Side-chain requirements for an antibody Fv against a DUF7344 domain

A protein surface rich in charged and hydroxyl groups is well solvated, and a binder must replace the hydrogen bonds of the water it displaces while finding what nonpolar surface there is to bury. The site considered here, on a DUF7344 domain-containing protein from Haloarculaceae, poses this problem. It centers on an almost entirely polar loop, flanked by helices that carry both acidic and basic side chains.

The target sequence, which may be one domain of the protein, is: MTISQTTTTNRDLGDAFDILGSYRRRLVLARASGADEAVPIGRLATELAAAEAEKPETAVTTSERDRNKIRLHHADIPALAAAGLVRYDPQRRLVSAGELPLEGEEWLEMPVVEALEAWNGR

The starting Fv, with heavy and light variable domains, is: VH: QVQLLQGGAGLLKPSETLSLTCAVYGGSVSRYIWSWIRQPPGKGLEWIGEIQIFGKTYYNPSLESRISISVDTSKNQVFLRVRFVTAADTAVYFCSGTDSENEDPLGMQIWGQGTMVTVSS VL: DIVMTQSPLSLPVTPGEPASISCRSSQSLLDSDGKSRLVWYLQKPGQAPHLLIYLASNRFSGVPGRFSGSGSGTDFTLKISRVEVEDVGVYYCMQVSEYPATFGQGTKLEIK

Residues are numbered sequentially along each chain, without an antibody numbering scheme. All structures and outcomes are computed, and no judgment of binding has been tested by experiment.

In the starting model, heavy Ile33, Glu50, Gln52 and Tyr58 gather around the target loop from Glu54 to Thr58, and light CDR-L1 meets its continuation from Val60 to Ser63. Heavy Phe54 lies against target Arg31 and Glu105, while heavy Glu103 pairs with target Arg65 and Lys69. Each variant is compared with the working design, the best one up to that point.

1. Light R37E, in CDR-L1, ranks better than the starting design. The arginine donates a hydrogen bond to the backbone of target Val60 but sits close to the like charge of target Arg65. The glutamate instead packs against target Thr61 and hydrogen bonds to both backbone and side chain of Thr62, a residue that light Asp31 now releases. Heavy Trp47 and Glu50 also gain contacts with the target loop. Relief of repulsion and a good acceptor for Thr62 plausibly both contribute, and the substitution is carried forward.

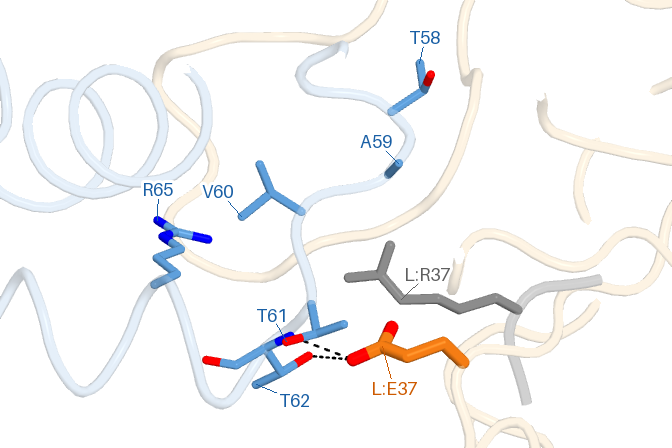
Light R37E beside target Val60, Thr61, Thr62 and Arg65, with the old side chain in gray, the new one in orange and target residues in blue. The close-ups each come from a single predicted structure, whose polar contacts are dashed; some don't hold up in repeat predictions, and the text doesn't count them.

2. Heavy S35A, in CDR-H1, is computed to be unfavorable. The serine only grazes target Thr58, and the alanine makes no consistent contact. Elsewhere, heavy Trp47 and Asp104 gain hydrogen bonds, while light Asp31 loses one to the backbone of target Ser63. These mixed changes do not clearly explain the result, although the hydroxyl may help organize neighboring side chains. Ser35 stays.

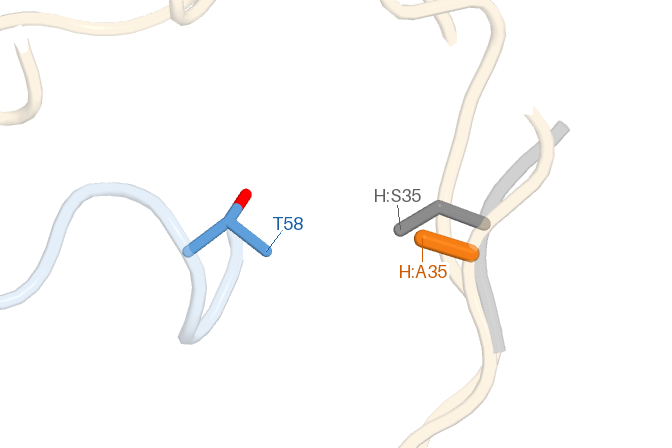
Heavy S35A and target Thr58.

3. With heavy I53E, in CDR-H2, predicted affinity is far lower. The isoleucine packs against target Arg31, whereas the variant yields no reliable pose from which to read new contacts. A glutamate might seem a natural partner for arginine, but much of an arginine side chain is hydrocarbon. The substitution probably trades useful packing for a charge that is costly to desolvate, and it is discarded.

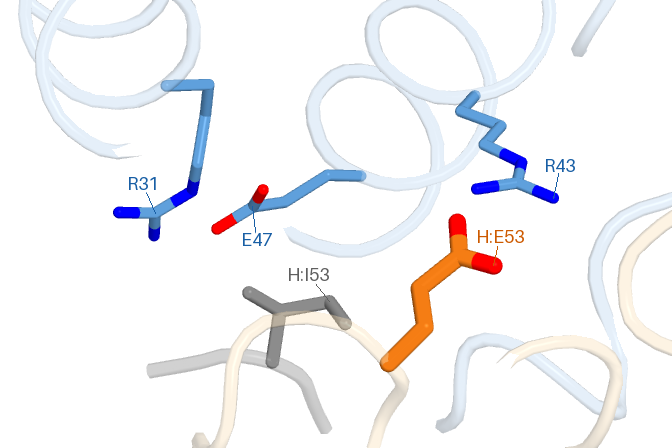
Heavy I53E with target Arg31, Arg43 and Glu47.

4. Heavy F54Y, at the next position, ranks far worse. The phenylalanine ring rests among target Ala30, Arg31, Glu105 and Leu108, and with tyrosine the complex cannot be placed with confidence. Since the residues differ only by a hydroxyl, the likely inference is that this patch offers neither room nor a partner for a polar group at the ring tip. Phe54 is retained.

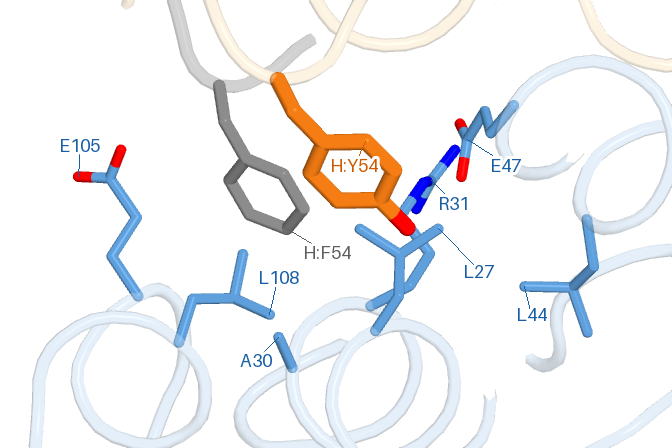
Heavy F54Y, laid onto the earlier design's pose, among target Leu27, Ala30, Arg31, Glu105 and Leu108.

5. Heavy Y58H, also in CDR-H2, makes the Fv less likely to bind, by the model. The tyrosine lies along target Glu54, Lys55 and Pro56 and hydrogen bonds to the Lys55 backbone. Histidine keeps no steady hold on the target, and the pose shifts. Heavy Trp47 and Glu50 leave Pro56, and new contacts with target Arg43, Glu57 and Thr58 do not compensate. The smaller ring seems unable to combine packing with reach to the backbone, so the working design is unchanged.

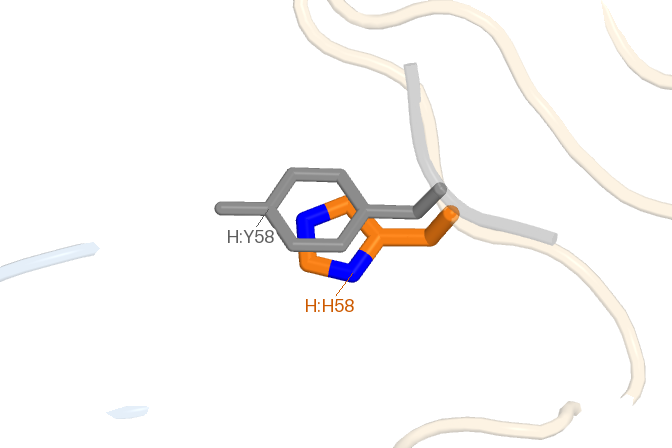
Heavy Y58H, with the old binder laid onto the new pose and no target residue close enough to be drawn.

6. For heavy I33L, in CDR-H1, predicted affinity is higher. Both isomers pack against target Glu57, so the local contact does not explain the gain. The differences appear elsewhere: heavy Tyr58 adds a hydrogen bond to the backbone of target Glu54, the heavy Asp104 backbone bonds to target Arg65, and light Lys35 forms a salt bridge with target Asp66. Moving the branch point may let the surrounding loops settle more closely. Leu33 joins light Glu37 in the working design.

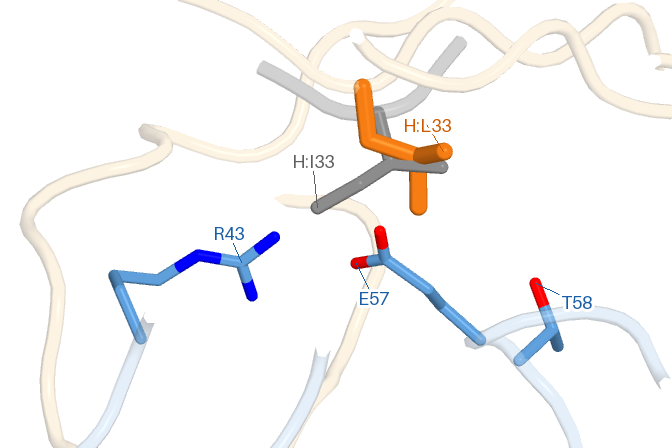
Heavy I33L near target Arg43, Glu57 and Thr58.

7. Heavy Y58K is computed to be strongly unfavorable. The tyrosine's packing on target Glu54 to Pro56 and its hydrogen bonds to that backbone disappear, and the lysine forms no lasting contact, even with acidic Glu54. The pose moves, and heavy Glu50 loses its bonds to the backbone of target Glu57 and Thr58, while heavy Leu33 and Ile53 find new contacts. A flexible cation appears to be a poor replacement for a flat ring, and Tyr58 remains.

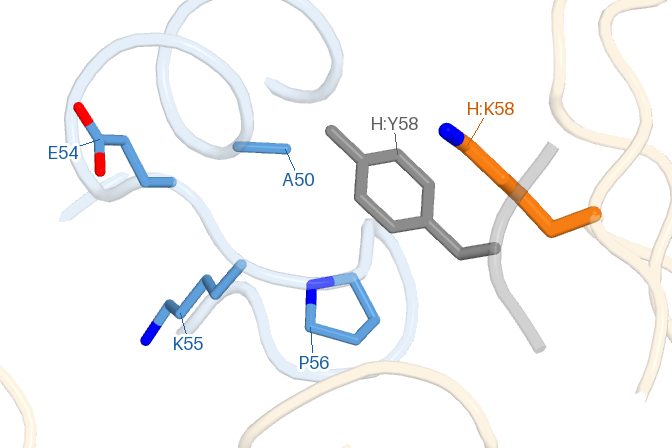
Heavy Y58K with target Ala50, Glu54, Lys55 and Pro56.

8. Light E37R, which restores the original residue with heavy Leu33 now present, ranks worse. The glutamate's contacts with target Thr61 and Thr62 give way to arginine hydrogen bonds with the backbone of target Thr58 and Val60. In the shifted pose, light Asp31 and Asp33 take up Thr62, but Asp31 loses target Ser63 and heavy Tyr58 loses its bond to target Glu54. The reversal supports a preference for the acid in both backgrounds, and Glu37 is kept.

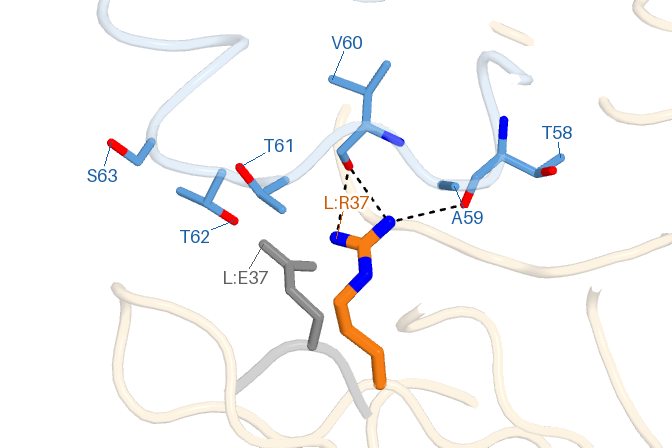
Light E37R along the target segment from Thr58 to Ser63.

9. Light D31N, in CDR-L1, leaves the Fv much less likely to bind, by the model. The aspartate packs against target Thr61 and Ser63 and hydrogen bonds to the Ser63 backbone, while the asparagine variant has no dependable pose. Because size is nearly conserved, the result suggests that the charge or acceptor strength of the carboxylate matters, either for the target backbone or for the shape of CDR-L1. The substitution is not adopted.

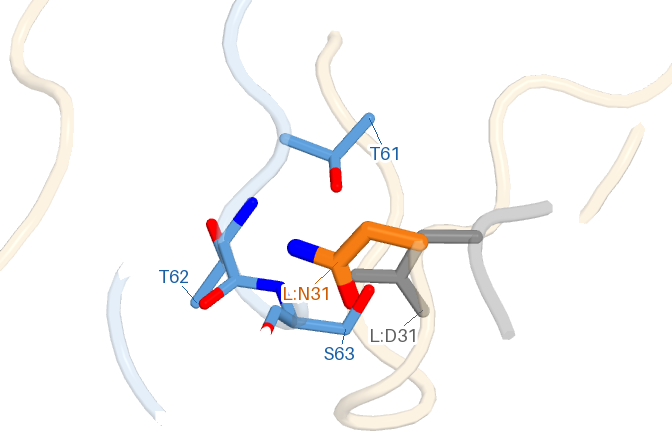
Light D31N, laid onto the earlier design's pose, beside target Thr61, Thr62 and Ser63.

10. Heavy I53Y is computed to be favorable. Tyrosine preserves the isoleucine's packing on target Arg31 and adds a hydrogen bond to the backbone of target Ala35. This apparently outweighs the loss of bonds from heavy Gln52 to target Lys55 and from heavy Asp104 to target Arg65. Taken with the glutamate variant, it suggests that the position needs an uncharged packing surface and can use a polar tip of sufficient reach. Tyr53 enters the working design.

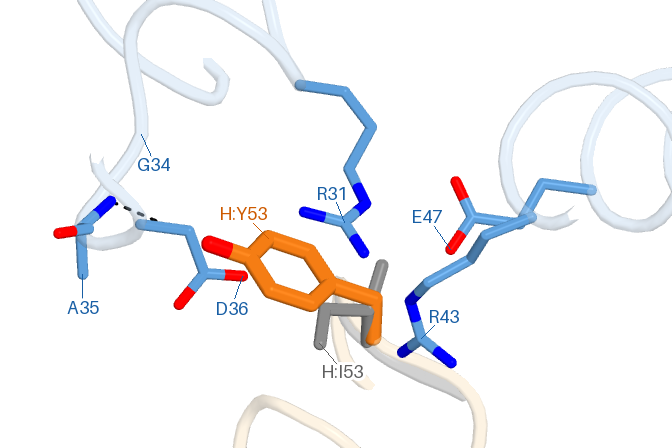
Heavy I53Y with target Arg31, Gly34, Ala35 and Asp36.

11. Predicted affinity falls sharply with heavy E50W, in CDR-H2. The glutamate packs against target Pro56 and Glu57 and hydrogen bonds to the backbone of Glu57 and Thr58, as well as the Thr58 hydroxyl. Tryptophan retains only the contact with Pro56, from which heavy Trp47 and Tyr58 are displaced. The indole probably crowds these neighbors while leaving the loop's donors without their acceptor, and new bonds from light Asp33 do not make up the deficit. Glu50 stays.

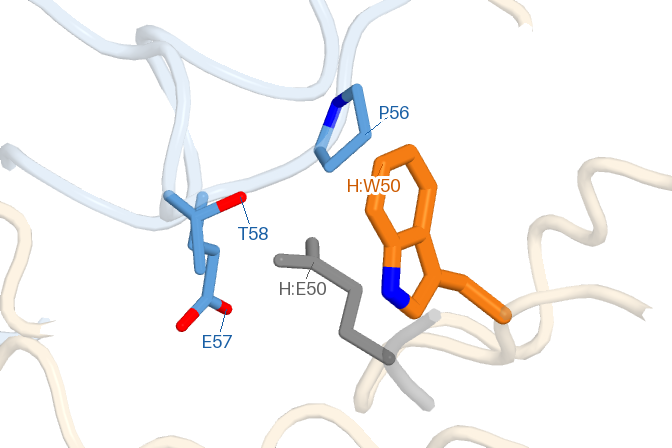
Heavy E50W against target Pro56, Glu57 and Thr58.

12. Heavy E103W, in CDR-H3, ranks far below the working design. The glutamate forms salt bridges with target Lys69 and Arg93 and packs against the latter. Tryptophan keeps only the main-chain hydrogen bond to target Arg65, and the salt bridge between light Lys35 and target Asp66 is also lost. This basic patch seems to reward a complementary charge more than aromatic bulk, so the glutamate is retained.

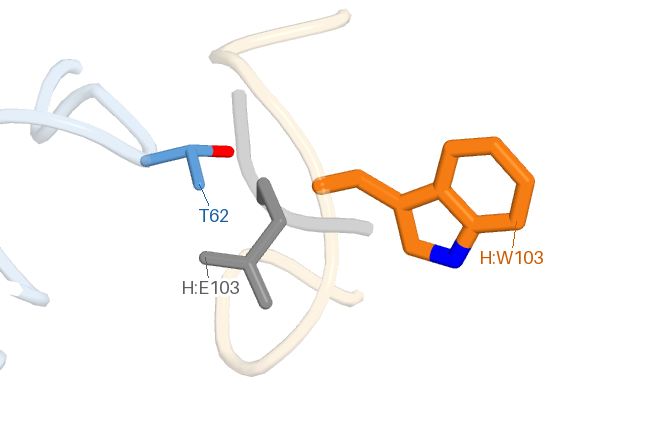
Heavy E103W, with the old binder laid onto the new pose, and target Thr62.

13. Heavy Y58E is, by the model, far less likely to bind. The tyrosine covers target Glu54 to Pro56 and bonds to the Lys55 backbone, but no trustworthy pose emerges with glutamate. Repulsion from target Glu54 is possible, yet the opposite charge also fares badly here, which makes loss of the ring the more economical explanation. The variant is set aside.

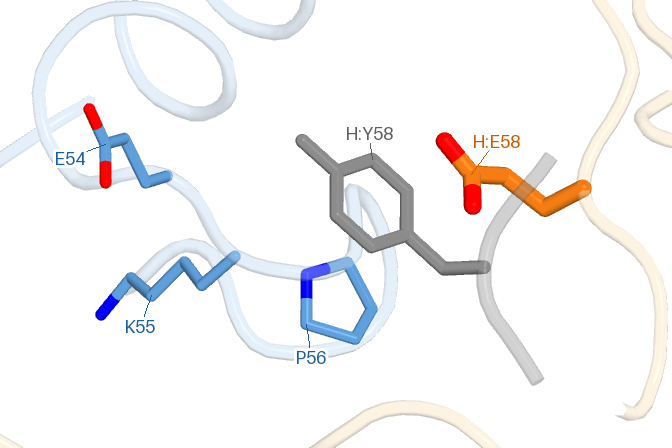
Heavy Y58E with target Glu54, Lys55 and Pro56.

14. Heavy Y58N also gives a much lower predicted affinity. The same tyrosine contacts are at stake, and again the pose is too uncertain to interpret. A neutral amide can form hydrogen bonds but is short and offers little surface to target Pro56. All the replacements at this position are consistent with a need for aromatic area and reach, with histidine, the only ring among them, costing least. Tyr58 is kept.

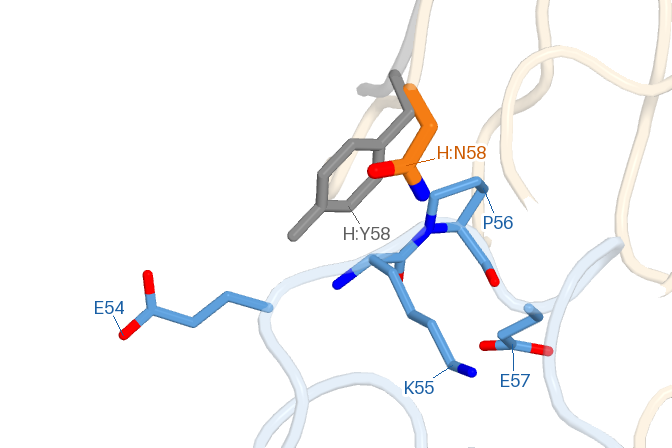
Heavy Y58N, laid onto the earlier design's pose, beside target Glu54, Lys55, Pro56 and Glu57.

The best design overall is that of variant 10, heavy I33L + heavy I53Y + light R37E. It ranks far better than the start, and its interface is predicted with confidence.

Its sequence is: VH: QVQLLQGGAGLLKPSETLSLTCAVYGGSVSRYLWSWIRQPPGKGLEWIGEIQYFGKTYYNPSLESRISISVDTSKNQVFLRVRFVTAADTAVYFCSGTDSENEDPLGMQIWGQGTMVTVSS VL: DIVMTQSPLSLPVTPGEPASISCRSSQSLLDSDGKSELVWYLQKPGQAPHLLIYLASNRFSGVPGRFSGSGSGTDFTLKISRVEVEDVGVYYCMQVSEYPATFGQGTKLEIK

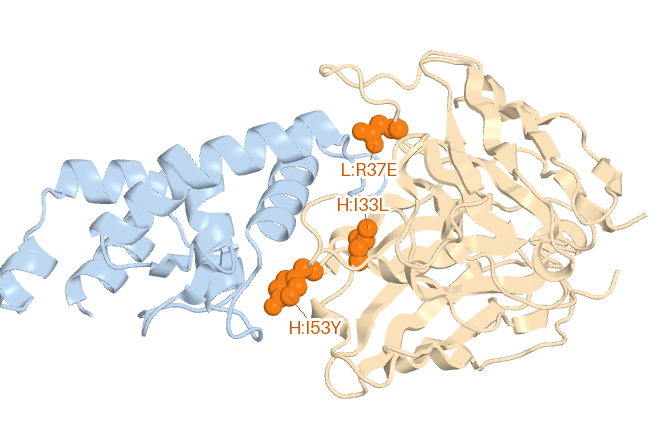
The whole final complex, with the target in pale blue, the binder in pale orange and side chains that differ from the start as orange spheres.

For this target, the predictions favor carboxylates facing the exposed backbone and hydroxyl groups from Glu57 to Ser63, supplied by heavy Glu50, light Glu37 and light Asp31. A further acid, heavy Glu103, suits target Lys69 and Arg93. Aromatic residues carry the main packing: heavy Tyr58 along target Glu54 to Pro56, heavy Tyr53 on target Arg31 with reach to the Ala35 backbone, and heavy Phe54 in the patch around target Leu27, Ala30 and Leu108. Leucine is preferred to isoleucine at heavy 33, and serine to alanine at heavy 35, for less evident reasons.

The predictions disfavor exchanging these acids for tryptophan, an amide or arginine where those were tried, placing an acid at heavy 53, adding a hydroxyl at heavy 54, and putting smaller or charged residues at heavy 58. A nearby opposite charge on the target is not sufficient reason to give up a packing side chain.